Mutations in a minibinder against an FeS cluster biogenesis domain-containing protein

Target, an FeS cluster biogenesis domain-containing protein: MQIHFDEGATEKIQPHLGDDKKLLLTFEDGVGPYSQHAMIHMQVQFSLNVVKASDPATDYDTEIDSNLGPILIKGYSQEDLNAHMNVHFNKTLNTLVLSGDGGDIDTNMGFIDFTEANGVRNNPAR

Starting binder: SREEELLAKLPDAARKRAKIIFYLVNRYRREAEGGEKDEIQLMTILYFIEDFVERYGGEEVREAAEEMLRMLQ

In silico complex, binder last:
């Protein structure tokens, strides 16, 4: 299972990465410290998260490959994912789009860098 | 098991989603047995069950949803 980030998505995400950080793909189901329970009012199914390498990731028990390095996922969320995936940045809507073998998986995927000061979220509404 | 029987009856797309919901239900039950009832997580699971029934429809989907709800009681 692998994700390819296109040039636009890479430009958005890569500045947030670093040796002391890890990249998570979070299924928005309220499980774990990085999923928001308020997803009832949202159409976001997945979010890409940056956390400190030392931050807990107990529920993220599966690693997948990407051109930006390894990504940790909650293993059971693979049922909603595909073997080959892409992340595209839609400049018109200012959104990330996760797509796979069968088409779009999430046309408004979240992005949250939890390592920023005070844990401020720069992602649009969730 | 009852879960396996219900999953076997479902069309592929509904089965994949039901596997996720059953996982969440079983996880919630294990944590509740440990004395930690997460009511916000319960509301989230109930939303997933409702969306599952609306999205896929049909008798087999409703039967699986009934078992999911029973397991949460």

All structures and binding changes described here were predicted by a computational model, and none was measured.

1. Binding with Y47->W and F48->I, both in the binder's third helix, was predicted to worsen sharply. Y47 had made no lasting contact, whereas F48 had rested against target F27 and D29. The mutant could not be placed reliably on the target. Losing the flat ring at 48 may have been responsible, as may the bulk of tryptophan at 47. The starting binder remained the working design.

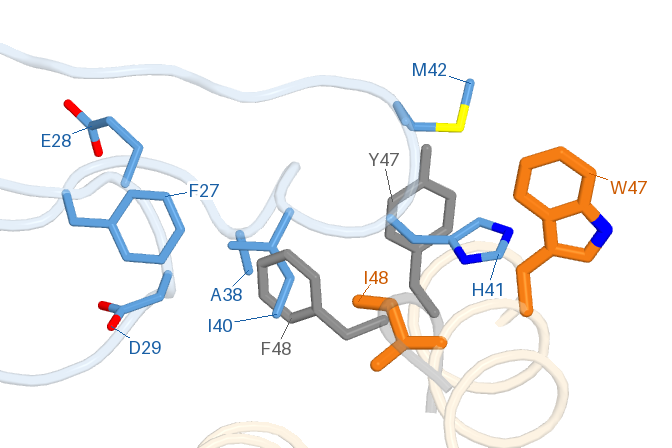
Y47->W and F48->I near target F27, D29, I40 and M42, with old side chains in gray, new ones in orange and target residues in blue. Throughout, dashed lines are the polar contacts of just the one model drawn; some don't hold up in repeat predictions, and the text doesn't count them.

2. When D38->E in a binder loop and M43->A in helix 3 were introduced, the modelled complex was much weaker, and both were dropped. Neither position touched the target consistently before or after, yet binder Q41 lost its hydrogen bond to the backbone of target D29. The effect was presumably indirect, perhaps a small adjustment at the start of helix 3.

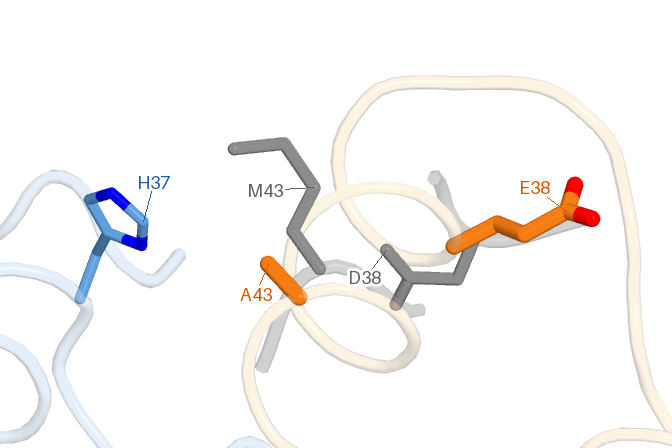
D38->E and M43->A, shown with target H37.

3. For L24->E and R27->I, both in helix 2, the model expected binding to fall steeply. L24 had lain against target D29 and Y76, while R27 touched V31 and formed a salt bridge with D59. No dependable pose emerged, and the pair was discarded. It would have put a carboxylate beside D29 and removed the charge partner of D59, both plausibly costly on an acidic surface.

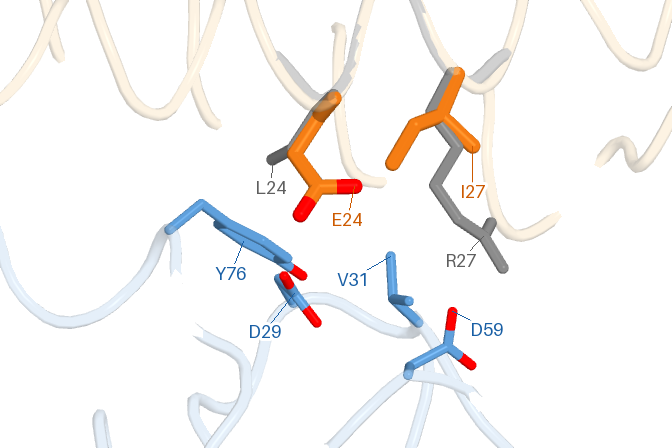
L24->E and R27->I overlaid on the earlier pose, with target D29, V31, D59 and Y76.

4. Y23->H in helix 2 and Y47->F in helix 3 improved predicted binding over the working design. Histidine kept the contact that tyrosine had made with target Y76, so a smaller ring sufficed there. F47, like Y47, had no persistent partner, although nearby binder T44 now reached target I40. The contacts did not reveal which mutation helped, and both entered the working design.

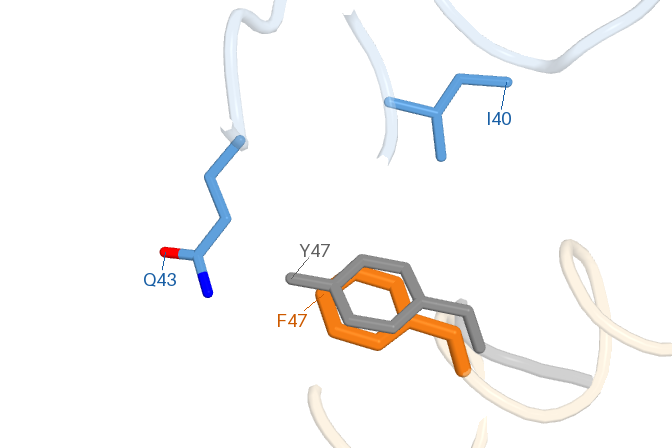
Y47->F, shown with target I40 and Q43.

5. The verdict on K16->Y and R17->W, neighbors in helix 2, was a strong predicted destabilization of binding. K16 had leaned on target E79, and R17 had paired with D80. With large, neutral rings in place of both positive charges, the model found no convincing arrangement, probably because this acidic patch had lost its complement. Neither mutation was kept.

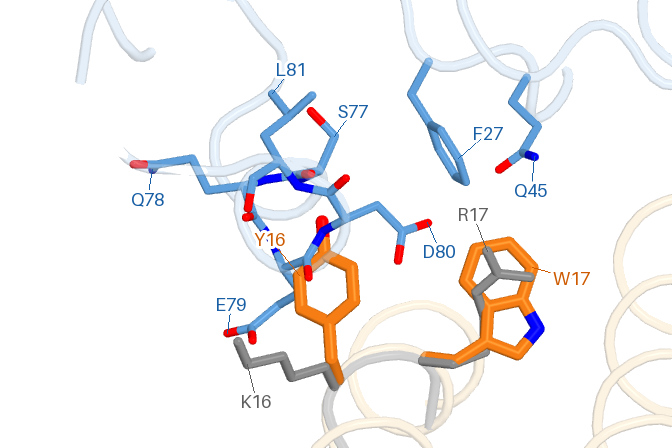
K16->Y and R17->W overlaid on the earlier pose, with target F27, E79 and D80.

6. With R17->K in helix 2 and F48->Y in helix 3, the binder appeared in the model to bind far less tightly. Lysine preserved the salt bridge to target D80, and tyrosine still met F27 and D29, but binder T44 came away from target D29 and I40. The added hydroxyl might have nudged helix 3, though the contacts hardly explained so large a penalty. The working design stood.

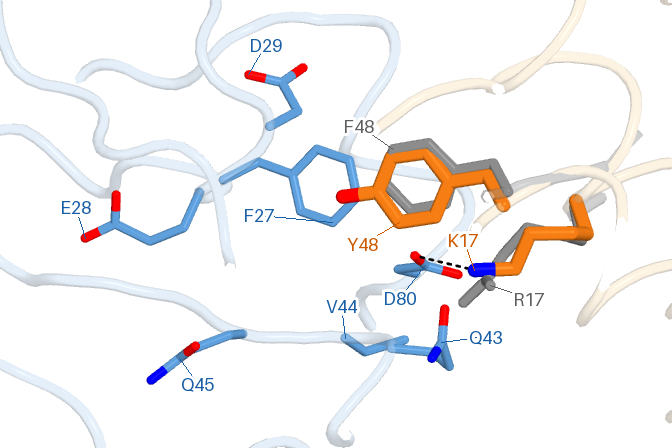
R17->K and F48->Y, shown with target F27, D29, V44 and D80.

7. Binding with T44->F and R55->K, both in helix 3, was predicted to improve. T44 had touched target D29 and I40, whereas the phenyl ring spread across D29, G30 and M39. Other residues of the helix also engaged, with binder M43 meeting target M39, F47 meeting M42, and F48 meeting V44. Position 55 made no regular contact in either form. The larger nonpolar surface at 44 was therefore the likelier cause, although it was not tested alone. Both mutations were carried forward.

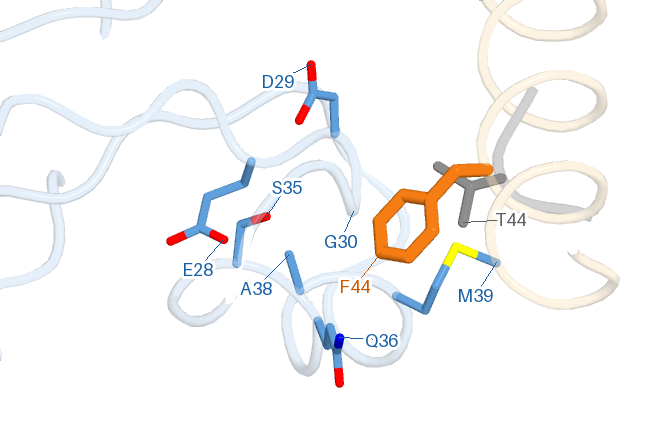
T44->F, shown with target D29, G30, A38 and M39.

8. When K16->E and L24->Y were introduced into helix 2, the predicted complex was far weaker. The lysine had lain beside target E79, and the leucine against D29 and Y76. Glutamate could have repelled E79, and tyrosine may have been too large for the leucine's space, but without a trustworthy pose neither idea could be checked. Both were set aside.

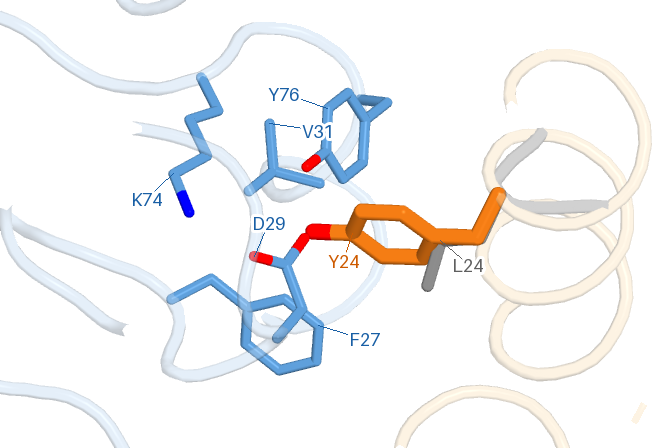
L24->Y overlaid on the earlier pose, with target F27, D29, V31 and Y76.

9. For R17->D and I20->M, again in helix 2, the model expected a large fall in binding. R17 had supplied the salt bridge to target D80, and I20 had nestled among F27, Y76, E79 and D80. The mutant had no well-defined binding mode and was rejected. Charge reversal beside D80 was the obvious suspect, though trading branched isoleucine for flexible methionine may also have hurt.

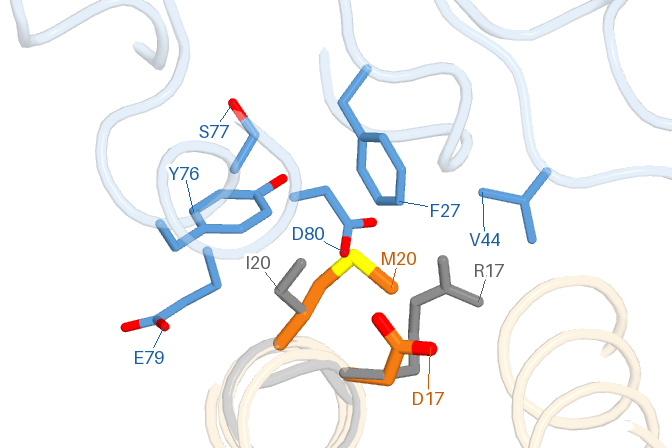
R17->D and I20->M overlaid on the earlier pose, with target F27, Y76, E79 and D80.

10. K16->R in helix 2 and Y56->F in helix 3 raised predicted binding above that of the working design. Arginine retained the lysine's contact with target E79 and added a hydrogen bond to that residue's backbone, a natural role for a long side chain ending in a guanidinium group. Neither residue at 56 engaged the target consistently. The new hydrogen bond offered the simplest explanation, but a contribution from F56 could not be excluded. The working design took on both.

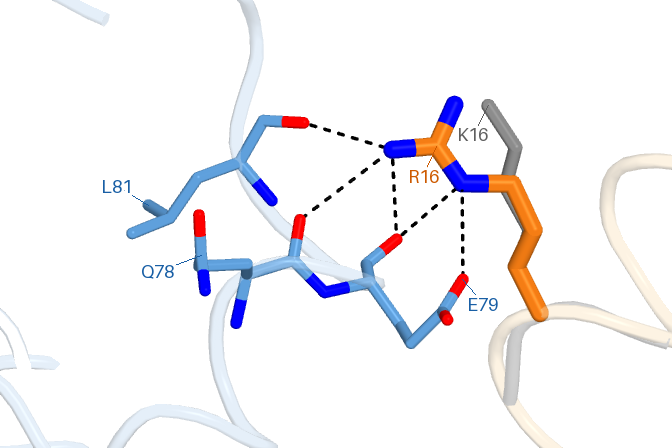
K16->R, shown with target Q78, E79 and L81.

11. F44->S and F48->V, both in helix 3, were judged strongly destabilizing for modelled binding. Serine only grazed target A38 where the ring had covered D29, G30 and M39, and valine met I40 instead of F27, D29 and V44. The binder shifted, its R17 hydrogen-bonding to the backbone of target I40 and its D51 touching H41. Meanwhile, binder Q41 lost its hydrogen bond to target D29, and F47 left M42 and Q43. The two rings had seemingly held the helix in register, and they stayed in the working design.

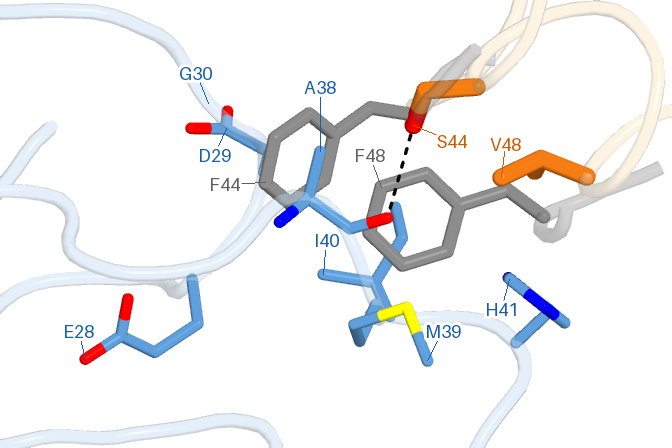
F44->S and F48->V, shown with target D29, G30, A38, M39 and I40.

12. With R16->F in helix 2 and F47->V in helix 3, the binder was predicted to hold the target much less tightly. R16 had hydrogen-bonded to the backbone of target E79, and F47 had by now settled against M42 and Q43. The model could not seat this mutant with confidence. Phenylalanine has no side-chain donor and valine has little reach, so both interactions were probably compromised. The pair was abandoned.

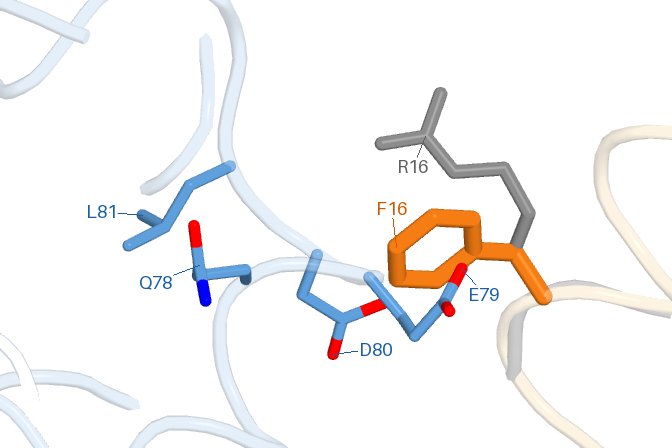
R16->F overlaid on the earlier pose, with target Q78, E79, D80 and L81.

13. Computed binding with I20->E in helix 2 and F47->L in helix 3 worsened greatly, so neither was retained. No reliable complex was obtained. Glutamate would have brought a negative charge into the niche that isoleucine filled between target F27, Y76, E79 and D80, an unfavorable prospect beside both rings and carboxylates. Any separate cost of leucine at the contact with target M42 and Q43 could not be resolved.

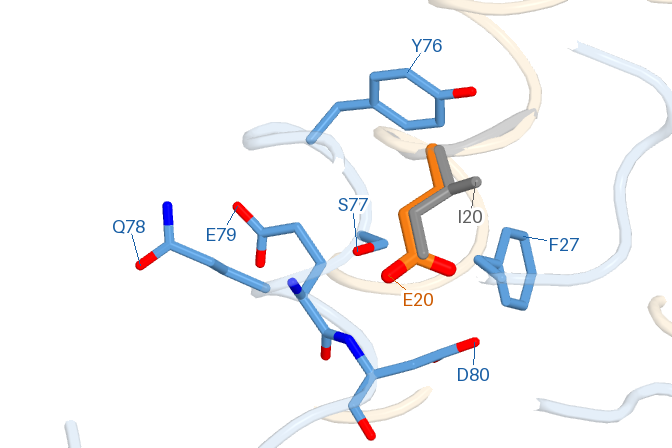
I20->E overlaid on the earlier pose, with target F27, Y76, E79 and D80.

14. When R16->Y in helix 2 and F48->M in helix 3 were introduced, the complex was predicted to be much weaker. The binder's position became uncertain, and the working design was unchanged. Tyrosine can donate a hydrogen bond but lacks the charge that arginine had offered target E79. Methionine, although hydrophobic, may have been a poor substitute for a rigid ring against target F27, D29 and V44.

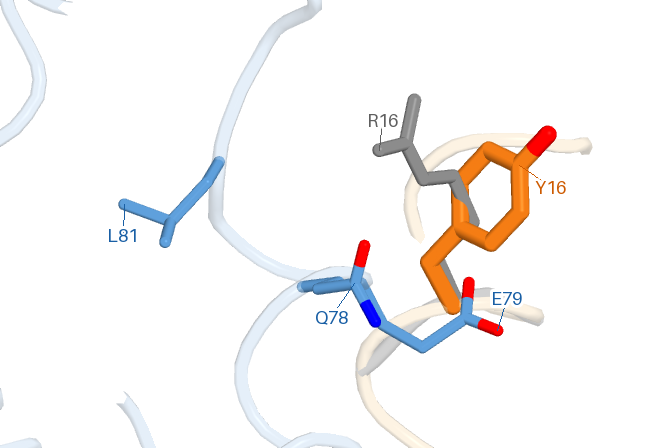
R16->Y overlaid on the earlier pose, with target Q78, E79 and L81.

15. For R16->L and K19->H, about a turn apart in helix 2, the model expected binding to drop heavily. Both original residues had contacted target E79, R16 with its backbone hydrogen bond and K19 with a salt bridge. The mutant yielded no credible pose and was discarded. Leucine is nonpolar and histidine mostly neutral, so E79 had probably lost its charge partners.

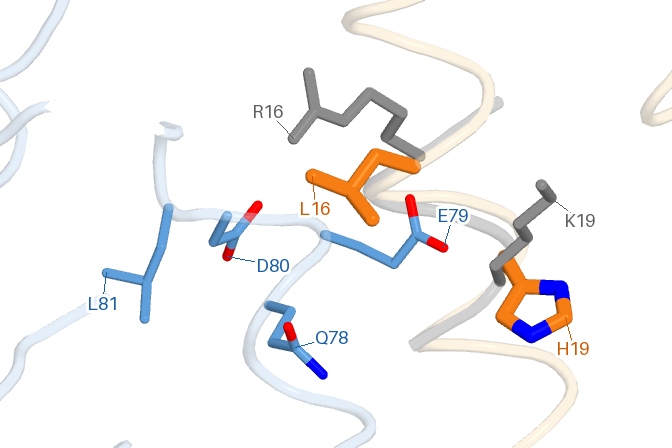
R16->L and K19->H overlaid on the earlier pose, with target Q78, E79, D80 and L81.

16. I20->L in helix 2 and F47->Y in helix 3 left predicted binding far below that of the working design, and were not adopted. Leucine touched the same target residues as isoleucine: F27, Y76, E79 and D80. Tyrosine, the original residue at 47, lay against target M39, I40 and H41 instead of M42 and Q43. Its hydroxyl may have favored a poorer arrangement with this stretch of the target, though leucine could also have fitted less snugly.

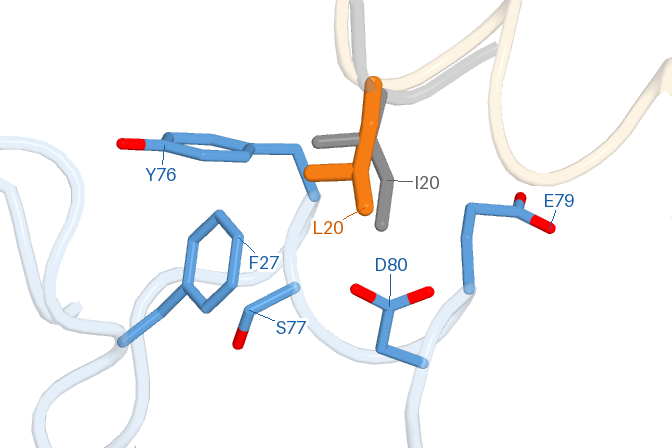
I20->L, shown with target F27, Y76, E79 and D80.

17. K19->G and R27->K, both in helix 2, were predicted to destabilize binding severely. Glycine gave up the contact and salt bridge with target E79, and may also have loosened the helix. Lysine at 27 still touched target V31 but no longer paired with D59, suggesting that arginine's reach mattered as well as its charge. Neither mutation was carried forward.

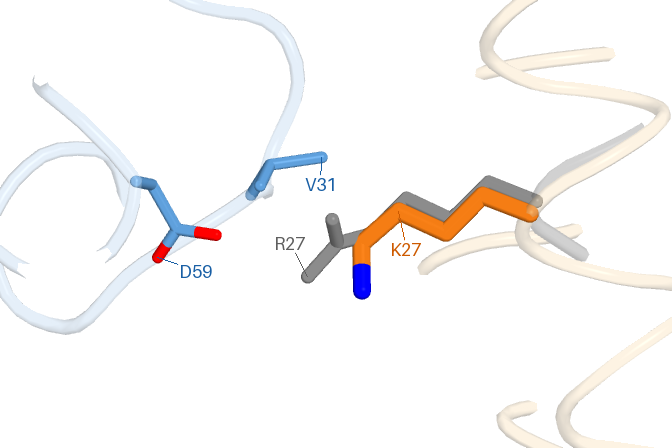
R27->K, shown with target V31 and D59.

The best design overall was mutant 10, which had accumulated K16->R, Y23->H, T44->F, Y47->F, R55->K and Y56->F. Its interface was modelled with confidence, and its predicted binding was far better than that of the starting binder.

Final binder: SREEELLAKLPDAARRRAKIIFHLVNRYRREAEGGEKDEIQLMFILFFIEDFVEKFGGEEVREAAEEMLRMLQ

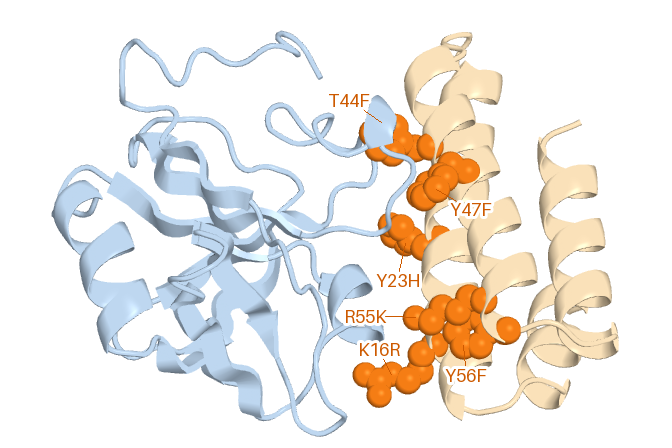
The whole final complex, with the target in pale blue, the binder in pale orange and side chains that differ from the start as orange spheres.

The predictions favored a binder with positive charges flanking a compact hydrophobic center on helix 2. Binder R16 and K19 addressed target E79, R17 paired with D80, and R27 with D59. Between them, I20 fitted against target F27 and Y76, with L24 and a ring at 23 also meeting Y76. On helix 3, the model favored phenylalanines: F44 over target D29, G30 and M39, F47 against M42 and Q43, and F48 against F27, D29 and V44. Binder Q41 supplied a hydrogen bond to the backbone of target D29.

Because mutations came in pairs, these preferences remained inferences. The predictions argued against acidic residues at binder positions 16, 17, 20 and 24, against neutralizing the basic residues, and against shrinking the helix 3 rings. Even conservative exchanges deserved caution, since mutants carrying lysine at 17 or 27, leucine at 20, or tyrosine in place of F47 or F48 were all predicted to bind much less well.